# Recognizing a basic surface on a cytoplasmic protein

The site on this target, a cytoplasmic protein, mixed arginines and lysines with aromatic and aliphatic side chains. A binder had to fit both kinds of chemistry while paying to strip water from any charged group it buried.

Target sequence: MQTFLPCPDFKKSLQALDYRRLGKQRVEAYQIIRAIKQGGGWRHHPAVKMWRGHVNALKLYYNLALEEWTSRGYKNRMRRMSIRGRIAYPTWFGNDKFHAAHRSNLLRKDQSYYSRFGWKEPPDLPYKWGQN

Starting design, an 85-residue minibinder: MSKLDRIINLASLWYEANEFIDQVRKGRRLNPEEISFGPAAGSPEAKRLLRIVDTFNRTGDIAGSVAALEARRDALRAMIRRLEQ

Predicted structure:
């Protein structure tokens, strides 16, 4: 369970994802939102912790993932989430080292696809969860 | 747990199974420390996937491991379809 942010822009990050990462992000972003709102046994997972206090930003990311998915012509059964109130972005959002670690992780998962972006990171950087 | 949450958890495992199939076909060992199932962790289906991953990491049996992962992926799809009715 993780979120991919290769760019300091939600839409550009989701547009960069291959179809498998993008399809999975819809599911995982939903799960993280539910964990923040409802708690449960895995509420201490680092993916949940990195978005805690920023659920509206994660809902925006989720809604943009659904938009990108359907714009590629894929069938979608997941509903958009309403966003009420302010969108506060997490403090790790825009950090160069954070986004570089995410690009590195994507290169590791599918170098053939992600090589198209000219990213210079080695494919072996540890994944960064982000801290608020 | 709502019916939708159960379907979402099964879908997350279905996506993980597909990822494992891709990596196993490439002969790549799967690092257990990088595997997270989130809310699906500890479920019978998550445990079945982990057992196949552990067996592949020990044996290097690509064909056998892909067949086992495909069987679990297909079972996950069937469980989702049954819940959707």
């Amino acid at each position: 369970m993780q979120t991919f942010l290769p760019c300091p822009d939600f839409k550009k990050s989701l547009q960069a994802l291959d179809y498998r990462r993008l399809g999975k992000q819809r599911v995982e972003a939903y799960q993280i939102i539910r964990a923040i709102k409802q708690g449960g046994g895995w509420r201490h997972h680092p993916a949940v912790k990195m978005w805690r206090g920023h659920v509206n930003a994660l809902k925006l990311y989720y809604n943009l993932a659904l938009e990108e998915w359907t714009s590629r012509g894929y069938k979608n059964r997941m509903r958009r989430m309403s966003i009420r109130g302010r969108i506060a972005y997490p403090t790790w959002f825009g950090n160069d080292k954070f986004h570089a670690a995410h690009r590195s992780n994507l290169l590791r998962k599918d170098q053939s696809y992600y090589s198209r972006f000219g990213w210079k990171e080695p494919p072996d950087l540890p994944y960064k969860w982000g801290q608020n | 747990m709502s019916k939708l949450d159960r379907i979402i958890n099964l879908a997350s495992l279905w996506y993980e199974a597909n990822e494992f199939i891709d990596q196993v076909r490439k002969g790549r060992r799967l690092n257990p420390e990088e595997i997270s199932f989130g809310p699906a962790a500890g479920s019978p289906e998550a445990k079945r996937l982990l057992r196949i991953v552990d067996t592949f990491n020990r044996t290097g049996d690509i064909a056998g491991s892909v067949a086992a992962l495909e069987a679990r992926r297909d079972a996950l799809r069937a469980m989702i379809r049954r819940l959707e009715q």

All structures and binding effects described here were computed, and none was measured. Each variant carried one swap in the binder and was compared with the reference, the best design up to that point.

## 1. S12D

The binder's S12, in helix 1, grazed the target's V27 and Q31. With aspartate there, predicted affinity decreased sharply. No reliable pose emerged, perhaps because a carboxylate was costly to bury beside valine.

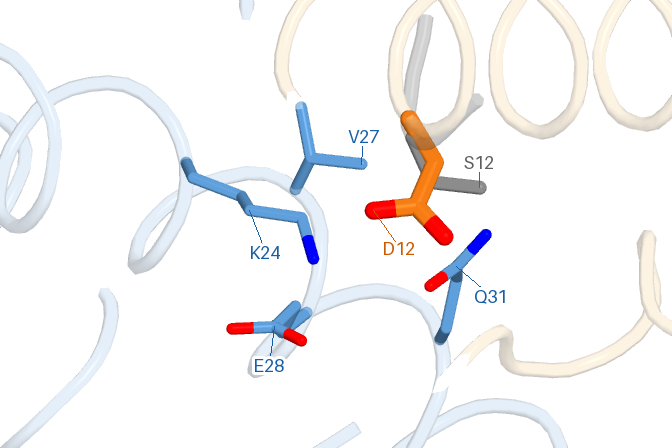
S12D near the target's K24, V27, E28 and Q31, with the old side chain gray, the new one orange and target residues blue, as in all close-ups. Dashes in these pictures mark polar contacts in a single prediction; some don't hold up in repeat predictions, and the text doesn't count them.

## 2. Y15D

Y15, in helix 1, lay against the target's G23, K24 and V27 and hydrogen-bonded to its R26. The aspartate variant was predicted to bind far more weakly. Its placement was uncertain, and a short acid probably could not replace the ring's broad contact.

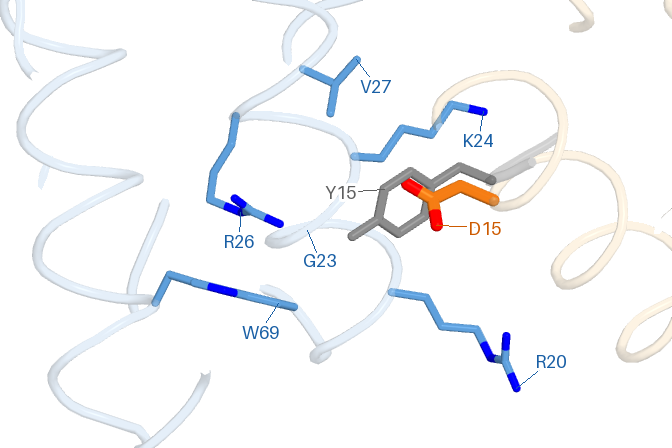
Y15D among the target's R20, G23, K24, R26, V27 and W69.

## 3. I8K

Lysine replaced I8, which nestled among the target's Y30, Q31 and M78. Computed binding went down steeply. The complex could not be modelled with confidence, plausibly because this largely nonpolar patch offered nothing to offset a positive charge.

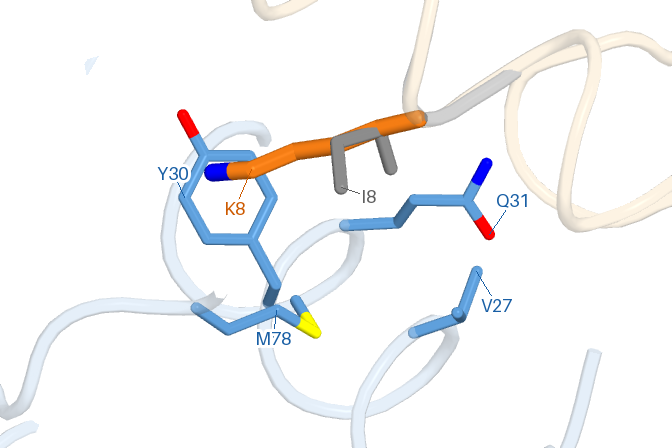
I8K laid onto the earlier design's pose, with the target's V27, Y30, Q31 and M78.

## 4. E84Q

E84, in helix 4, formed a salt bridge with the target's R77. Changing it to glutamine left predicted affinity about the same. The amide only brushed R77, suggesting that the ion pair contributed little. Glutamate stayed.

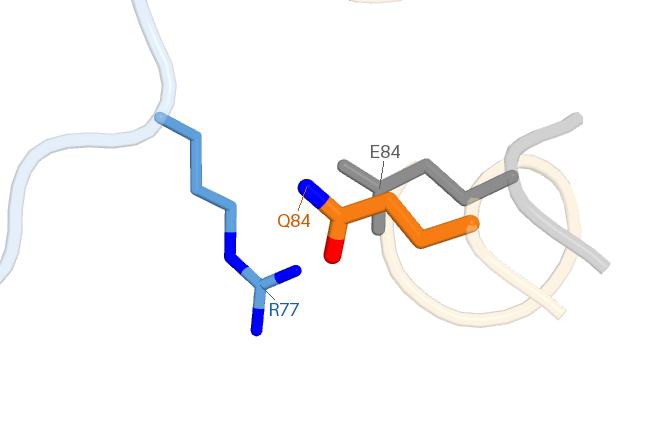
E84Q beside the target's R77.

## 5. R28A

The binder's loop residue R28 made glancing contact with the target's R108. Trimming it to alanine was computed to be roughly neutral. Alanine had no lasting partner, so the contact appeared dispensable. The reference kept arginine.

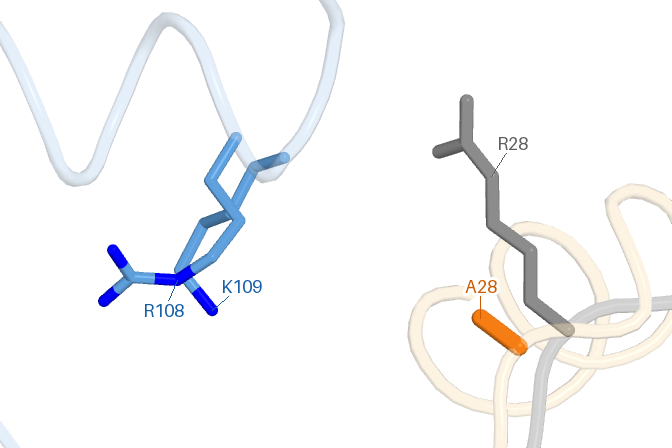
R28A near the target's R108 and K109.

## 6. S2P

Proline replaced S2, a loop residue without persistent contact with the target. Computed binding hardly moved. Proline also stayed clear of the target, and the swap was not retained.

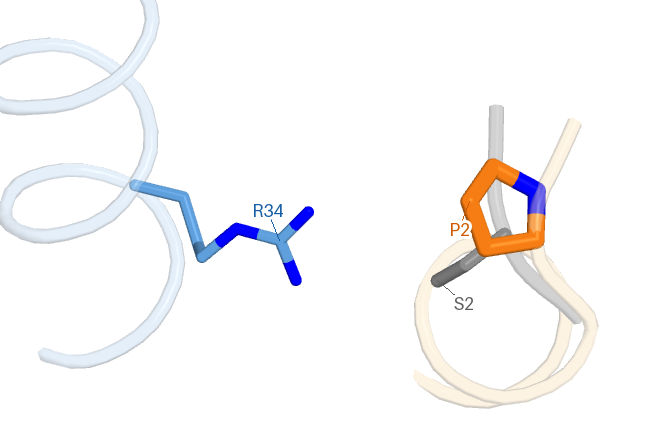
S2P with the target's R34.

## 7. L4F

L4, in helix 1, rested against the target's Y30. The phenylalanine variant was predicted to bind more tightly and became the reference. F4 reached the target's M78 as well as Y30, probably covering more nonpolar surface. The gain came despite the loss of backbone hydrogen bonds from the binder's N18 and S36 to the target's R20 and M1, respectively.

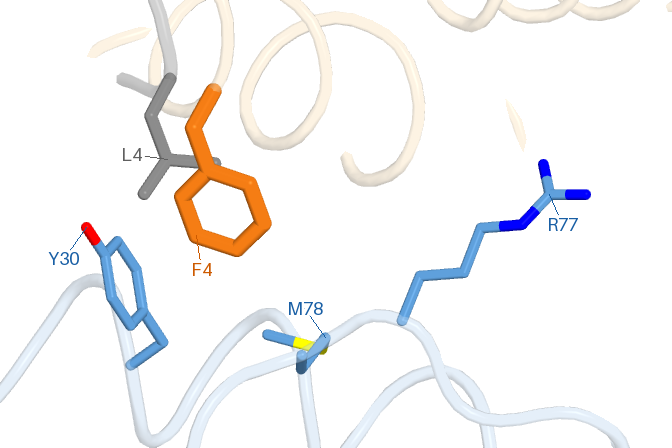
L4F beside the target's Y30, R77 and M78.

## 8. P39R

P39, in a binder loop, leaned on the target's Q31 and W42. Arginine was predicted to leave binding essentially unchanged. It made no consistent contact, implying that proline's packing was not essential, though P39 remained in the reference.

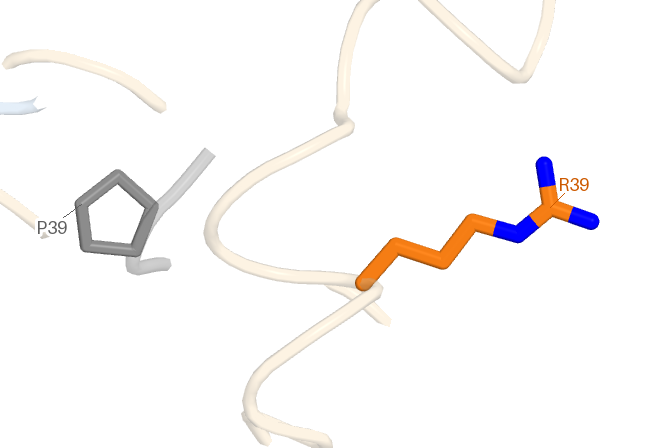
P39R with the old binder laid onto the new pose and no target residue close enough to draw.

## 9. E19I

Isoleucine replaced E19, a helix 1 residue paired with the target's R21. The swap was computed to be strongly unfavorable. No dependable pose was found. Losing the salt bridge and setting a hydrocarbon among basic groups could both have contributed.

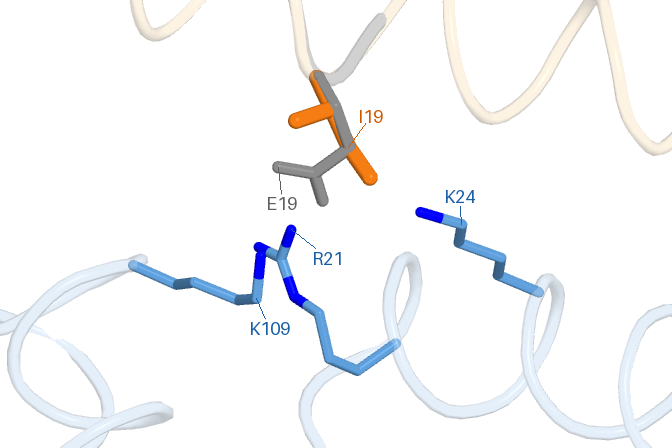
E19I laid onto the earlier design's pose, with the target's R21, K24 and K109.

## 10. D5E

D5 hydrogen-bonded to the target's Y30 and formed a salt bridge with its R34. Lengthening it to glutamate made little difference to predicted affinity. E5 lost the Y30 bond but kept the bridge and lay along R34, while the binder's N18 gained contact with the target's R20. These changes may have cancelled, and aspartate stayed.

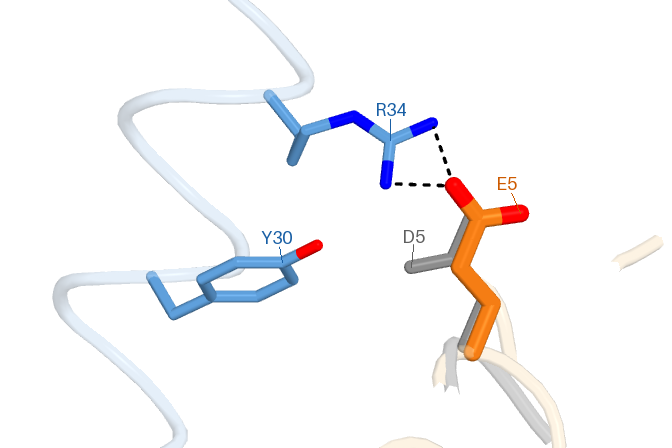
D5E with the target's Y30 and R34.

## 11. Q23E

The binder's Q23, in helix 1, had no regular partner on the target. Glutamate was predicted to boost binding and was carried forward alongside F4. E23 formed a salt bridge with the target's R108, the likely source of the gain. The binder's N18 also settled against the target's R20, while its R28 came close to the like-charged R108.

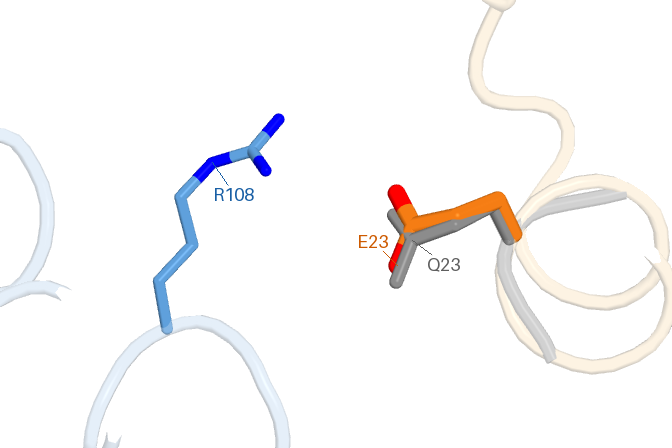
Q23E beside the target's R108.

## 12. E84K

Lysine reversed the charge of E84, which lay against the target's R77 and paired with it. Computed binding stayed about level, and the reference stood. K84 placed a positive charge near R77 without evident cost. As with glutamine, this suggested a peripheral position where water screened the charges.

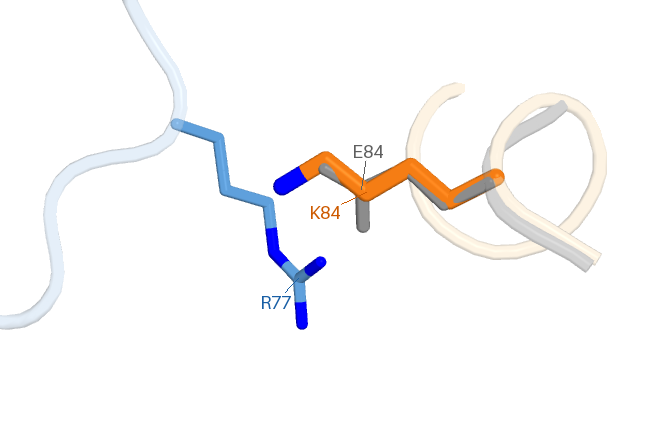
E84K beside the target's R77.

## 13. V24A

The binder's V24, in helix 1, made no sustained contact with the target. With alanine, predicted affinity increased, and this variant became the reference.

A24 did not engage the target either, but contacts shifted elsewhere. The binder's D5 gained packing and its N9 a hydrogen bond with the target's R34, and its E19 came to rest against the target's K24. A hydrogen bond from the binder's S36 to the target's H45 disappeared. Alanine may have let helix 1 seat differently, an indirect effect at most.

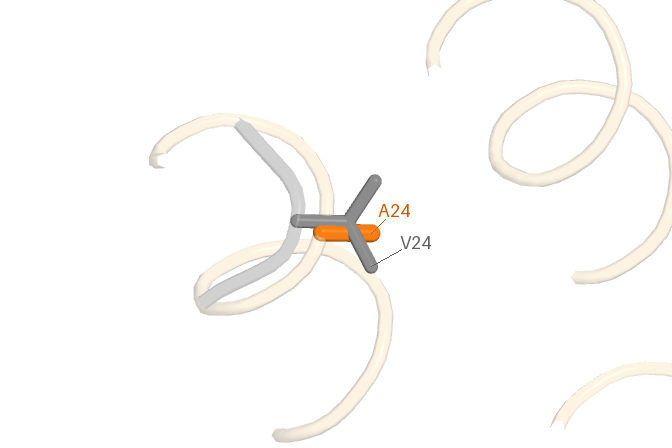
V24A, with no target residue close enough to draw.

## 14. E16N

E16 formed a salt bridge with the target's K24 but also sat near its acidic E28. Asparagine was predicted to diminish binding. N16 kept a hydrogen bond to K24, suggesting that the original ion pair had outweighed the repulsion.

Other changes clouded that reading. The binder's E19 bridged to K24, and its S36 regained bonds to the target's M1 and H45. Meanwhile, the binder's E34 lost its bond to M1, and its F37 left the target's W42 and H45.

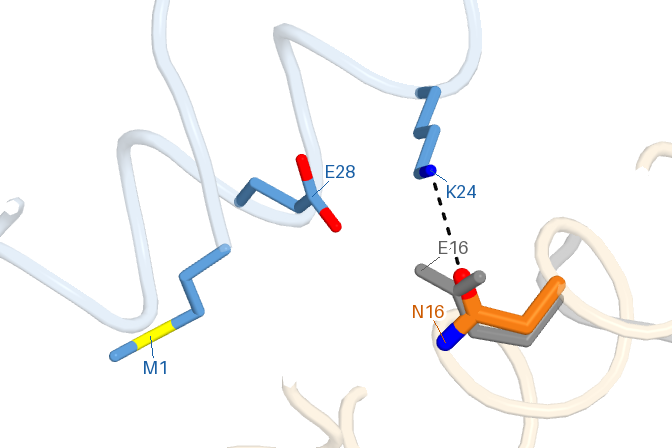
E16N with the target's M1, K24 and E28.

## 15. F37L

In the reference, the binder's loop residue F37 lay against the target's W42 and H45. The leucine variant was predicted to bind more weakly. L37 held neither contact, so those rings probably favored an aromatic partner. The contacts gained with V24A also vanished, although the binder's S36 recovered its bonds to the target's M1 and H45.

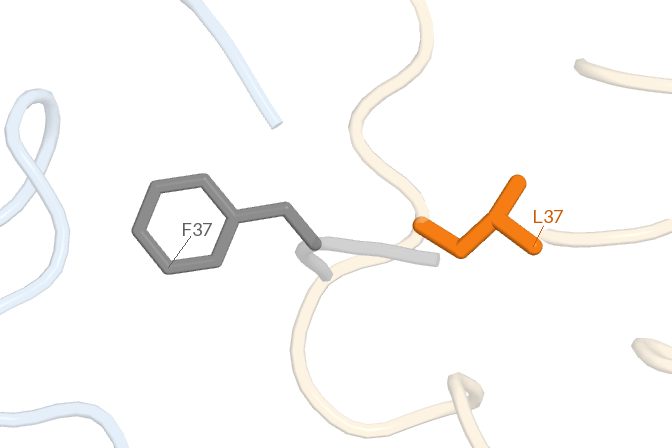
F37L with the old binder laid onto the new pose and no target residue close enough to draw.

## 16. Y15E

Glutamate replaced Y15, which still covered the target's G23, K24 and V27 and bonded to its R26. Computed binding fell drastically. As with aspartate, no trustworthy pose resulted. Neither acid length served, pointing to a need for the ring despite the basic neighbors.

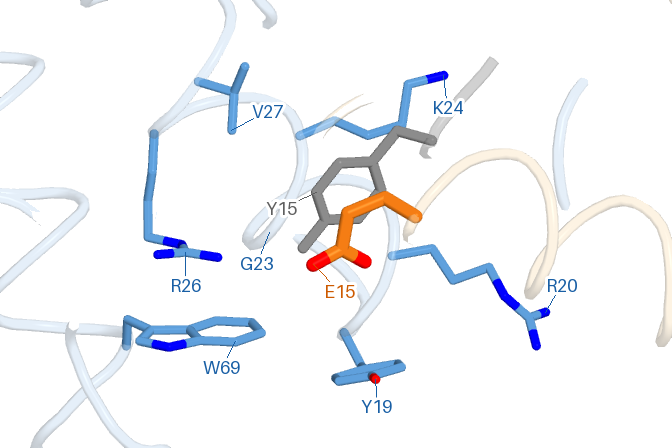
Y15E among the target's Y19, R20, G23, K24, R26, V27 and W69.

## 17. N18D

N18, in helix 1, lightly touched the target's R20. Aspartate had no clear effect on predicted affinity and was not kept. D18 formed a salt bridge with R20, while the binder's E19 lost its packing against the target's K24. The arginine, already paired with the binder's D22, may have gained little from another acid.

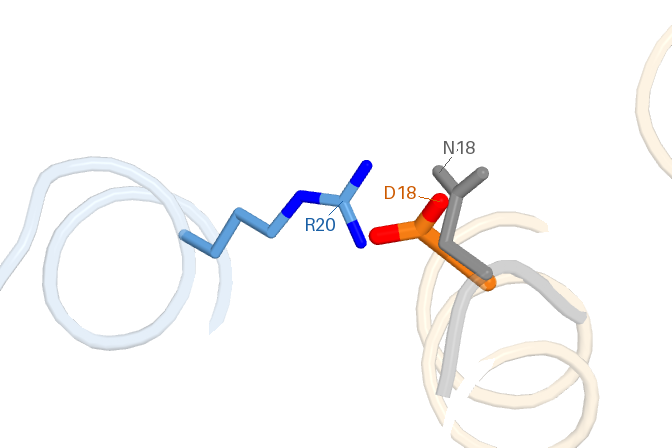
N18D beside the target's R20.

## 18. M79A

Alanine replaced the binder's M79, a helix 4 residue with no stable target contact. The swap was computed to be unfavorable. A79 made none either. The contacts gained with V24A were lost, while the binder's S36 bonded to the target's H45 again. Methionine may have supported the binder's own fold.

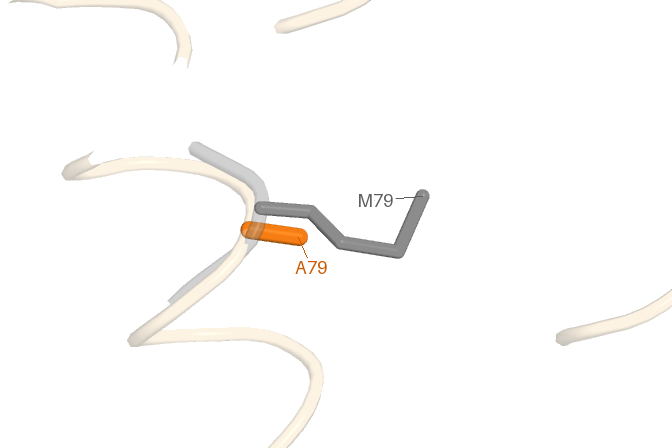
M79A, with no target residue close enough to draw.

## 19. G64S

Serine replaced G64, also in helix 4 and without lasting target contact. Predicted affinity decreased. S64 stayed off the interface, and the contacts gained with V24A again disappeared, while the binder's S36 and A41 met the target's H45 and W42, respectively. The contacts did not reveal how so remote a swap acted.

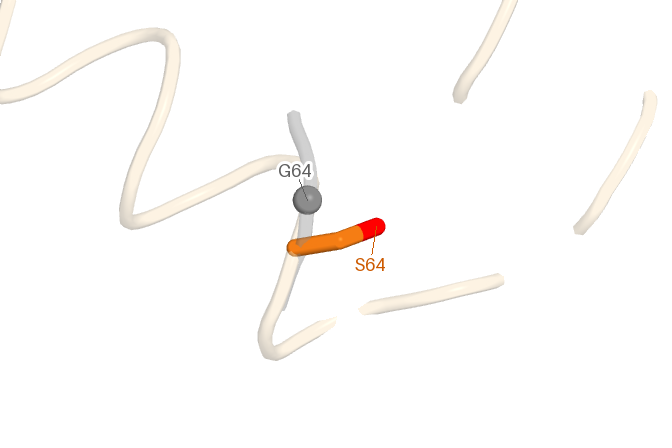
G64S, with no target residue close enough to draw.

## What the predictions favor

The best design was variant 13, carrying L4F, Q23E and V24A. It was predicted to bind far more tightly than the start, with a confidently modelled interface.

Final sequence: MSKFDRIINLASLWYEANEFIDEARKGRRLNPEEISFGPAAGSPEAKRLLRIVDTFNRTGDIAGSVAALEARRDALRAMIRRLEQ

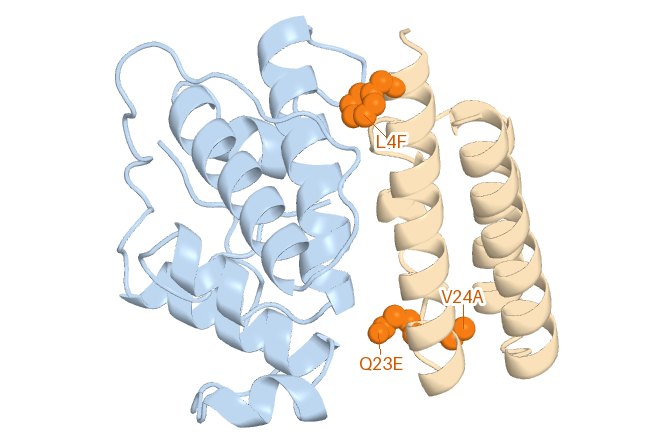
The final complex, with the target pale blue, the binder pale orange and side chains that differ from the start as orange spheres.

The predictions favored a nonpolar strip along binder helix 1: phenylalanine at 4 and isoleucine at 8 against the target's Y30 and M78, and tyrosine at 15 over its G23, K24 and V27. A second patch favored the binder's F37 against the target's W42 and H45.

Acids belonged around that strip, with the binder's E16 and E19 facing the target's K24 and R21. The binder's D5 and D22 paired with the target's R34 and R20, though neither charge was removed to test it. Glutamate was also preferred at binder position 23, but its bridge to R108 was not among the final model's contacts. Binder positions 2, 18, 28, 39 and 84 tolerated the swaps tried.

Away from the interface, the models preferred the binder's A24, M79 and G64. At the interface, they argued against lysine at 8, acids at 12 or 15, removing the charge at 16 or 19, and leucine at 37.